# Designing a minibinder against a Bacillales N-acetylmuramoyl-L-alanine amidase

The binder covers a surface made mostly of loops: a long stretch near the amidase's N-terminus and a second loop bearing acidic side chains, with polar helical residues alongside. The starting design is a helical minibinder of 81 residues. Every structure and outcome here is computed, and none is measured.

Target sequence: MVAITEDFIPISNTNRPGTVLAPTHVTVHETANTDVGADAAMHADYVKGQDAQDRQVSWHYTVDDETIIQHLPNDEIGWHAGSEGNDQSVGIELCVNQNGNFAQTRAQAVELIQMLMSDLNVSLENVVTH

Starting binder: RTPQEKVDAFLRRQAKIAIRFLRENGIALADKLEALLRASEGRSSDERIAIRVEIKEKMLAFLRASSPALRAAYLEFTKAN

A model of the two together, with the target as the first chain:
Amino acid sequence: MVAITEDFIPISNTNRPGTVLAPTHVTVHETANTDVGADAAMHADYVKGQDAQDRQVSWHYTVDDETIIQHLPNDEIGWHAGSEGNDQSVGIELCVNQNGNFAQTRAQAVELIQMLMSDLNVSLENVVTH
Amino acid sequence: RTPQEKVDAFLRRQAKIAIRFLRENGIALADKLEALLRASEGRSSDERIAIRVEIKEKMLAFLRASSPALRAAYLEFTKAN
């Protein structure tokens, strides 16, 4: 069993649409932030903040080498992959911070993806990269 | 706009979209949500936001309990509005 920390975007926030997702896919992204300290906790703070609201971005999970943080329930829409991808997928962001162990991050991502495939009845062919 | 004003406007717009959808589909929940939206007008900013969050929560709970077809219809409705 993979350990997941829930740290949801407040329901009042403008990047939490409050519409229902019936997920058929999982979309995997990298954060593209290599800065030291750009880990899952930093991204949890970012996605709850004003910049993420202004840019209208949100996603379901961030994975680093130590933690997995969930920002949205699996049955809510996130804005991470354009209109079609958003309507069909749970979004995962993999941290690429310079001080992280990416091999360990990848191992955690595999555990999370397997859990989501089982819980959501998503086949491997519907786990896509962005 | 201040961050609080942006949130307030967003929640009001979402509430109006939800009410319109429910009415177009003959769903009685529209009356309750409209009464809540009206009750929020003229209150302090914090009180308006709290009431409008309640509307959002009630709509989300309704959608979770509704059919897949109705949920898909609402999702498409939000894109057009």

In binder helix 1, P3, V7, F10 and L11 rest against the target, K6 forms a salt bridge with target D54, and Q14 hydrogen bonds to the backbone of target P17. In helix 3, K56 hydrogen bonds to the backbone of target I11 and R16, L60 lies against target G18 and E76, and R64 pairs with target D75 and E76. Helix 4 covers target T19, V20, I77 and D87.

All mutations are in the binder, and target residues are always labelled as such. Each candidate is compared with the parent sequence, the best design up to that point.

## 1. A28P

A28P is predicted to diminish binding. Neither residue makes lasting contact with the target from this position in helix 2. Proline lacks a backbone amide hydrogen, so it may disturb the helix.

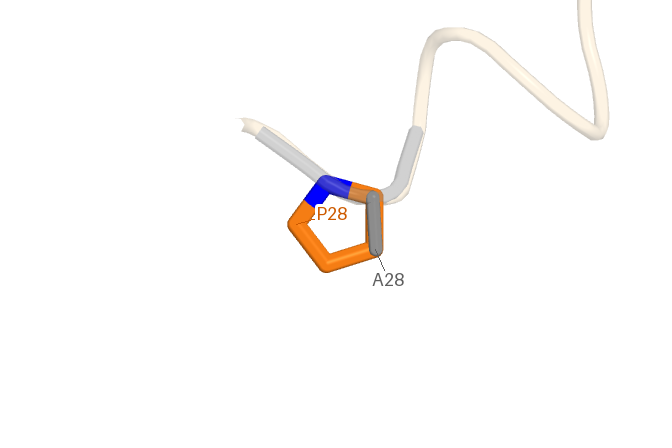
A28P, with the old side chain gray and the new one orange; target residues, blue in other close-ups, are too distant to appear. Here and below, any dashes link polar atoms that lie close in one sampled model; the description keeps to bonds found in a majority of the models.

## 2. V7I, Q14E, R71T

These mutations are expected to hurt greatly. The binder docks differently, with position 7 leaving target S12 for target R106 and I113. E14 gives up the hydrogen bond to target P17 and sits near the like charge of target E30, while T71 loses touch with target V20. No single mutation can be blamed.

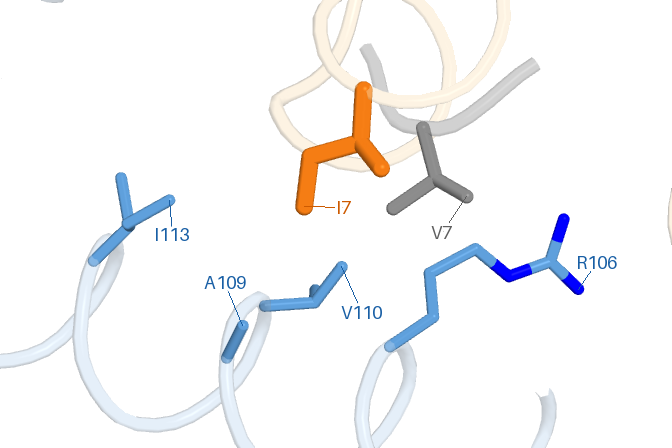
V7I with target R106, A109, V110 and I113, the parent overlaid on the candidate's pose.

## 3. V53Q, E57Y, R71W

The combination is computed to be unfavorable. The binder again sits differently: Q53 meets target F102, whereas valine lies on target I11 and S12. Y57 hydrogen bonds to the backbone of target V96 and N97, and W71 only grazes target A32. The new contacts apparently do not make up for the old ones.

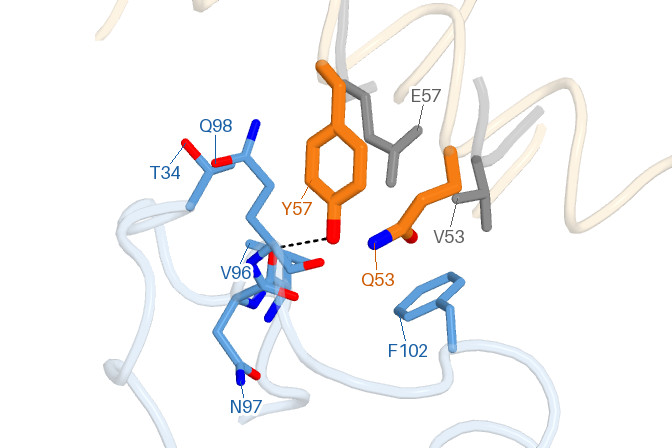
V53Q and E57Y with target T34, V96, N97, Q98 and F102, the parent overlaid on the candidate's pose.

## 4. F10E, E57D, L60M

This set is predicted to diminish binding. All three positions keep their partners, and M60 adds target T19, but Q14 loses its hydrogen bond to target P17. That loss may contribute, as may placing a carboxylate where an aromatic ring covers target T14.

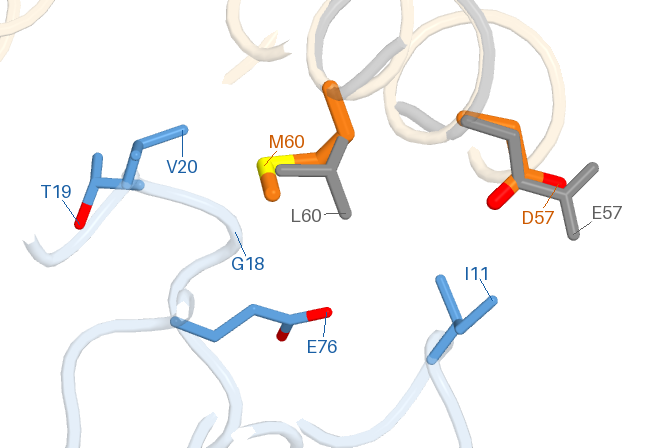
L60M and E57D with target I11, G18, T19, V20 and E76.

## 5. K56M, E57F, L60G

Changing these helix 3 residues is expected to hurt severely. The binder can no longer be placed reliably, so its new contacts are unknown. Methionine cannot donate the hydrogen bonds that K56 makes to the target backbone, and glycine removes the side chain lying on target G18 and E76. Either could matter.

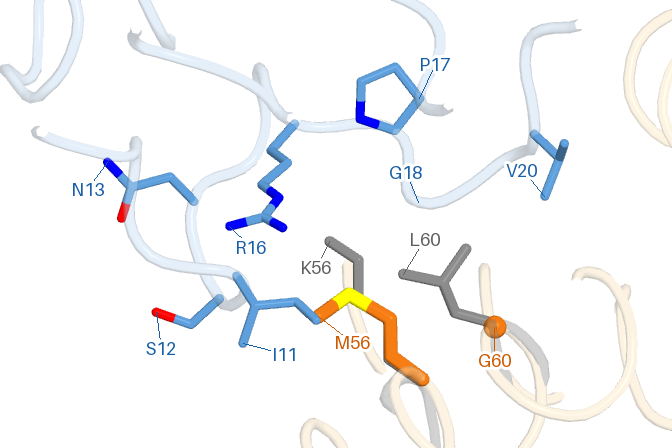
K56M and L60G overlaid on the parent's pose, near target I11, R16, P17 and G18.

## 6. Q14W, L63F

The pair is computed to be unfavorable. W14 still hydrogen bonds to target P17, and E57 settles against target I11, but F63 only brushes target V20, where leucine makes fuller contact. The larger rings may fit this loop less well.

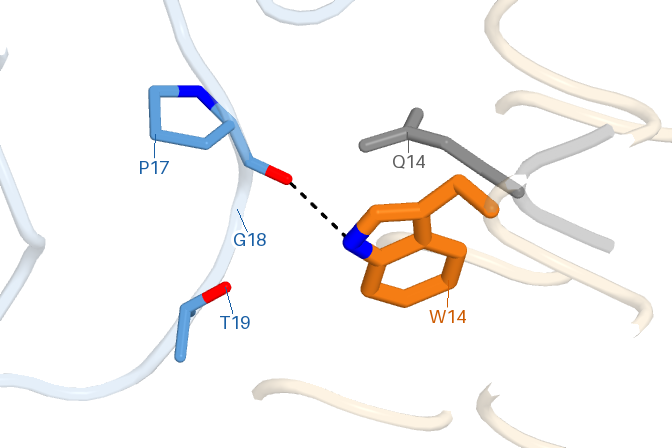
Q14W beside target P17, G18 and T19.

## 7. V7F, E57Q

Together these are predicted to diminish binding sharply. Q57 rests on target I11, but the binder shifts: position 7 moves from target S12 to T14, and F10 from target T14 to P17 and T19. The salt bridge from K6 to target D54 breaks. A rigid ring at position 7 may push helix 1 out of register.

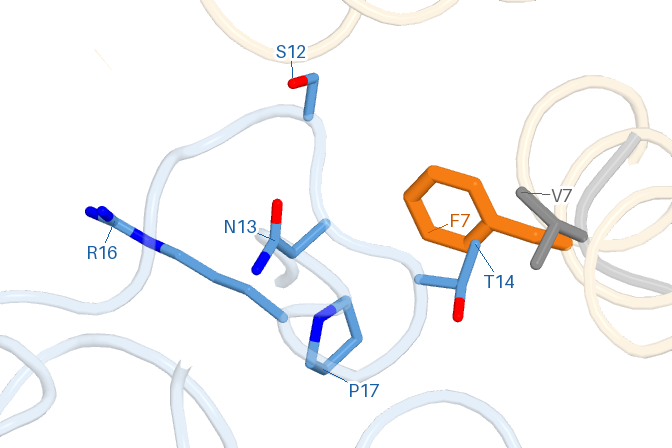
V7F with target S12, N13, T14, R16 and P17, the parent overlaid on the candidate's pose.

## 8. F77M

F77M is predicted to boost binding, and this candidate becomes the parent sequence. Position 77 has no persistent target contact before or after, but nearby L75 gains contact with target T19. A more flexible side chain may let helix 4 settle better against the loop.

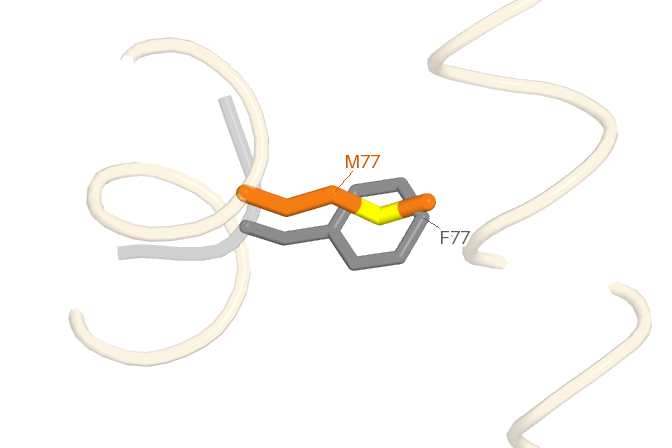
F77M, with no target residue near enough to draw.

## 9. K6Q, K56H, L60V

This candidate is computed to be strongly unfavorable, and no dependable placement emerges for it. Glutamine removes the charge that pairs with target D54. Histidine is probably too short to reproduce the backbone hydrogen bonds of K56, and valine has less reach toward target E76. Their separate effects are unresolved.

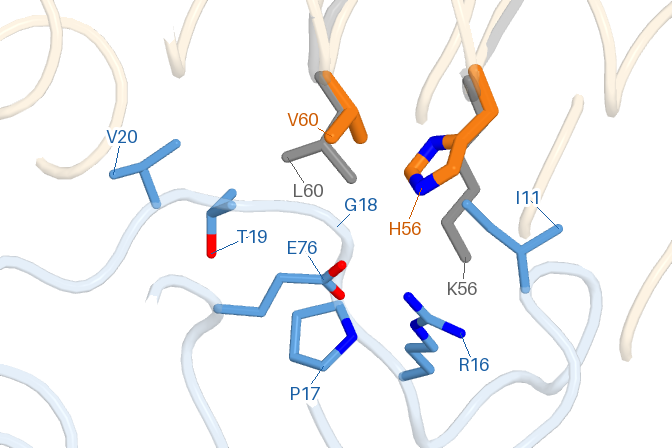
K56H and L60V overlaid on the parent's pose, near target I11, R16, G18 and E76.

## 10. L33F, K58L

The two mutations are expected to help, and both are carried forward. Positions 33 in helix 2 and 58 in helix 3 stay off the interface, so target contacts do not explain the gain. Better hydrophobic packing within the binder is one possibility.

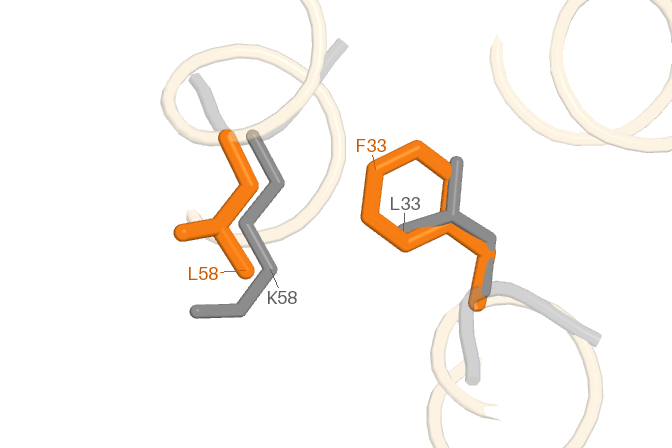
L33F and K58L, with no target residue in drawing range.

## 11. L63A

Shortening this helix 3 residue is predicted to diminish binding. In the parent sequence, L63 only skims target G18 and V20. Alanine sits against target V20, but the binder shifts, parting P3 from target Q50, K6 from target D54 and V7 from target S12. Leucine may act as a spacer that sets the binder's angle.

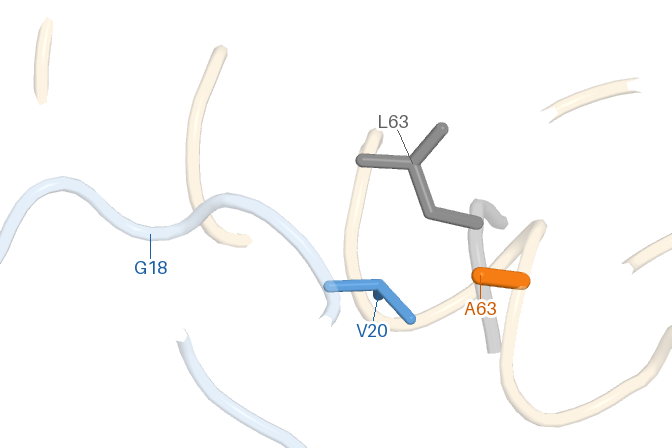
L63A beside target G18 and V20.

## 12. V7K, K16R, R52F

This trio is computed to be favorable and enters the parent sequence. Where valine rests on target S12, K7 lightly touches target S12, N13, T14 and Q53, a polar patch that may suit a flexible lysine. Positions 16 and 52 remain out of regular contact, and V53 loses target I11. The contacts offer no clear explanation, and the credit belongs to the set.

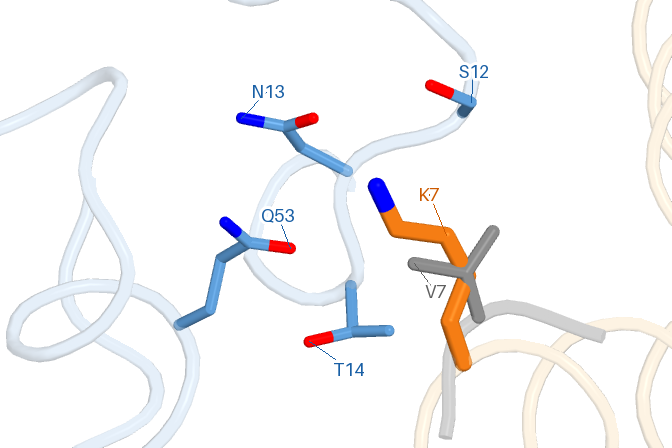
V7K with target S12, N13, T14 and Q53.

## 13. K7S, Q14I, K56E

These changes are expected to hurt badly, and the binder's position becomes uncertain. Serine shortens a lightly engaged side chain, while isoleucine and glutamate remove the donors to the backbone of target P17, I11 and R16. Losing those hydrogen bonds is a plausible cause.

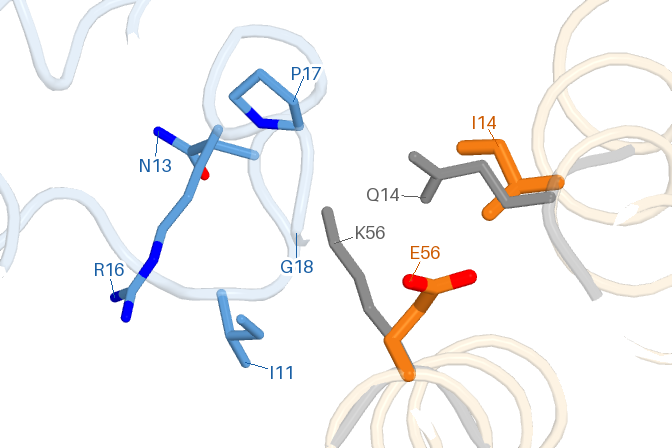
K56E and Q14I overlaid on the parent's pose, near target I11, N13, R16, P17 and G18.

## 14. L75V

L75V is computed to be roughly neutral and is not kept. The shorter side chain in helix 4 retains target I77 but loses target T19, suggesting that the latter contact is dispensable here.

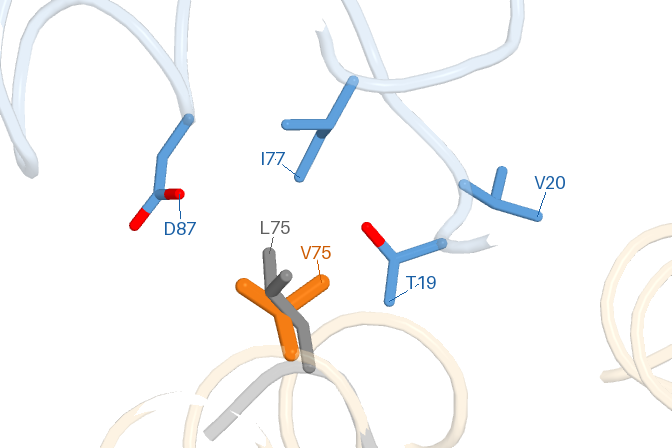
L75V with target T19, V20, I77 and D87.

## 15. Q4E

Predicted binding is essentially unchanged by Q4E, so the parent sequence stays. Neither side chain engages the target from this helix 1 position, which probably explains why the added charge is tolerated.

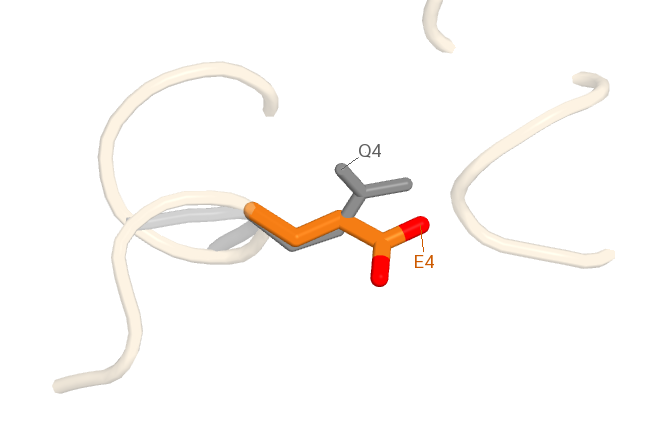
Q4E, with no target residue close enough to show.

## 16. K56E, E57T

This pair is predicted to diminish binding greatly, leaving no trustworthy docked arrangement. In the parent sequence both residues lie against target I11. Backbone carbonyl oxygens suit the ammonium group of K56 and would probably repel a carboxylate, though E57T may also contribute.

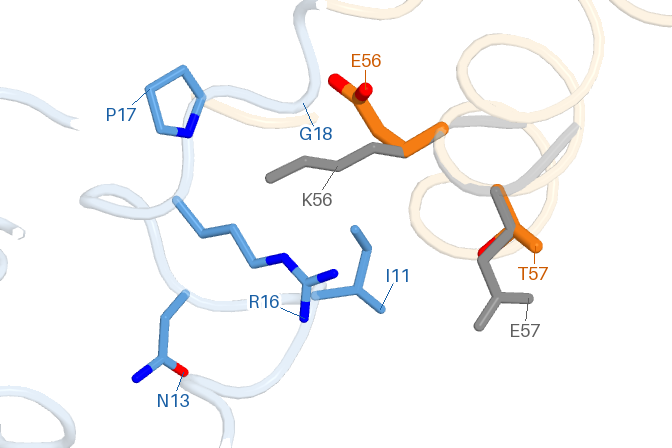
K56E and E57T overlaid on the parent's pose, near target I11, N13, R16, P17 and G18.

## 17. L60F

L60F is expected to hurt. The ring keeps leucine's contacts with target G18 and E76 and adds target V20, which L63 now also meets. R64 even moves clear of the like charge on target R16. These changes do not explain the loss, although the ring may simply fit less well.

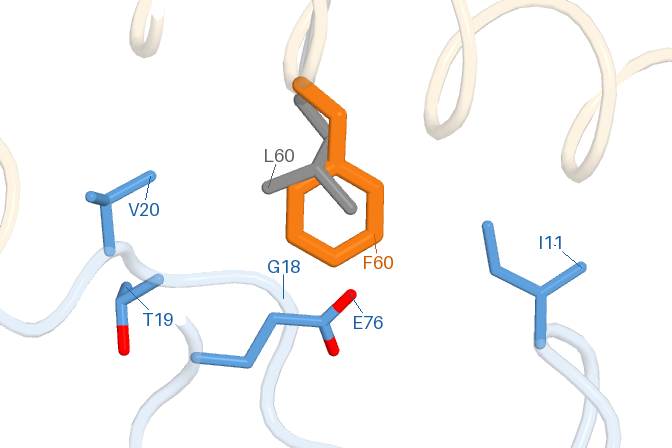
L60F with target I11, G18, T19, V20 and E76.

## 18. R71N

R71N is expected to make little difference and is not adopted. Asparagine lies against target V20 as arginine does, so this helix 4 contact seems not to need a long or charged side chain.

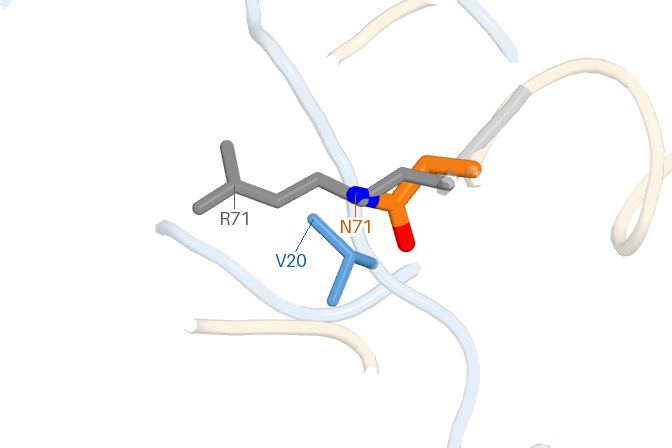
R71N beside target V20.

## 19. P3S, K6R

The computed effect of this pair is about neutral, and the parent sequence is retained. S3 keeps proline's contact with target Q50, while R6 supplies the same positive charge as lysine and preserves the salt bridge with target D54.

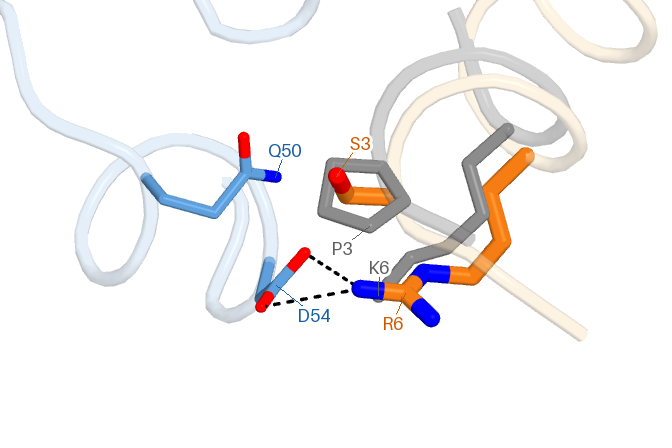
K6R and P3S with target Q50 and D54.

## What this target wants from a binder

The best design is candidate 12, which carries V7K, K16R, L33F, R52F, K58L and F77M. Together these are predicted to boost binding greatly over the start, and the interface is modelled with confidence.

Final binder: RTPQEKKDAFLRRQARIAIRFLRENGIALADKFEALLRASEGRSSDERIAIFVEIKELMLAFLRASSPALRAAYLEMTKAN

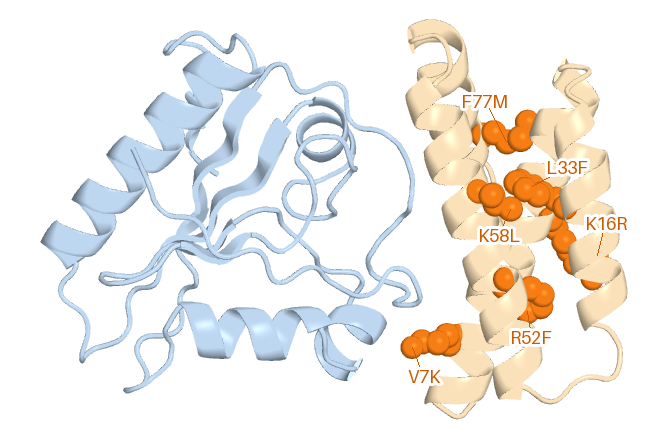
The final complex, with the target pale blue, the binder pale orange and side chains that differ from the start as orange spheres.

The predictions favor hydrogen bond donors facing the backbone of the target's N-terminal loop: lysine at 56 for target I11 and R16, and glutamine at 14 for target P17. Every candidate that replaces K56 is computed to be strongly unfavorable, though each also carries other mutations.

Around these donors, the favored design places nonpolar or aromatic side chains: F10 on target T14 and W79, V53 on target S12, L60 on target G18 and E76, Y74 on target T19, and leucine or valine at 75 on target I77. Positive charges meet the target's acids, with lysine or arginine at 6 for target D54, R64 for target D75 and E76, and K79 for target D87.

Serine at 3, glutamate at 4 and asparagine at 71 appear tolerated. The predictions disfavor proline at 28, phenylalanine at 60 and alanine at 63, as well as combinations that pull helix 1 out of place. Five of the six retained mutations lie off the interface, so the predictions favor preserving the central contacts while refining the helices that hold them.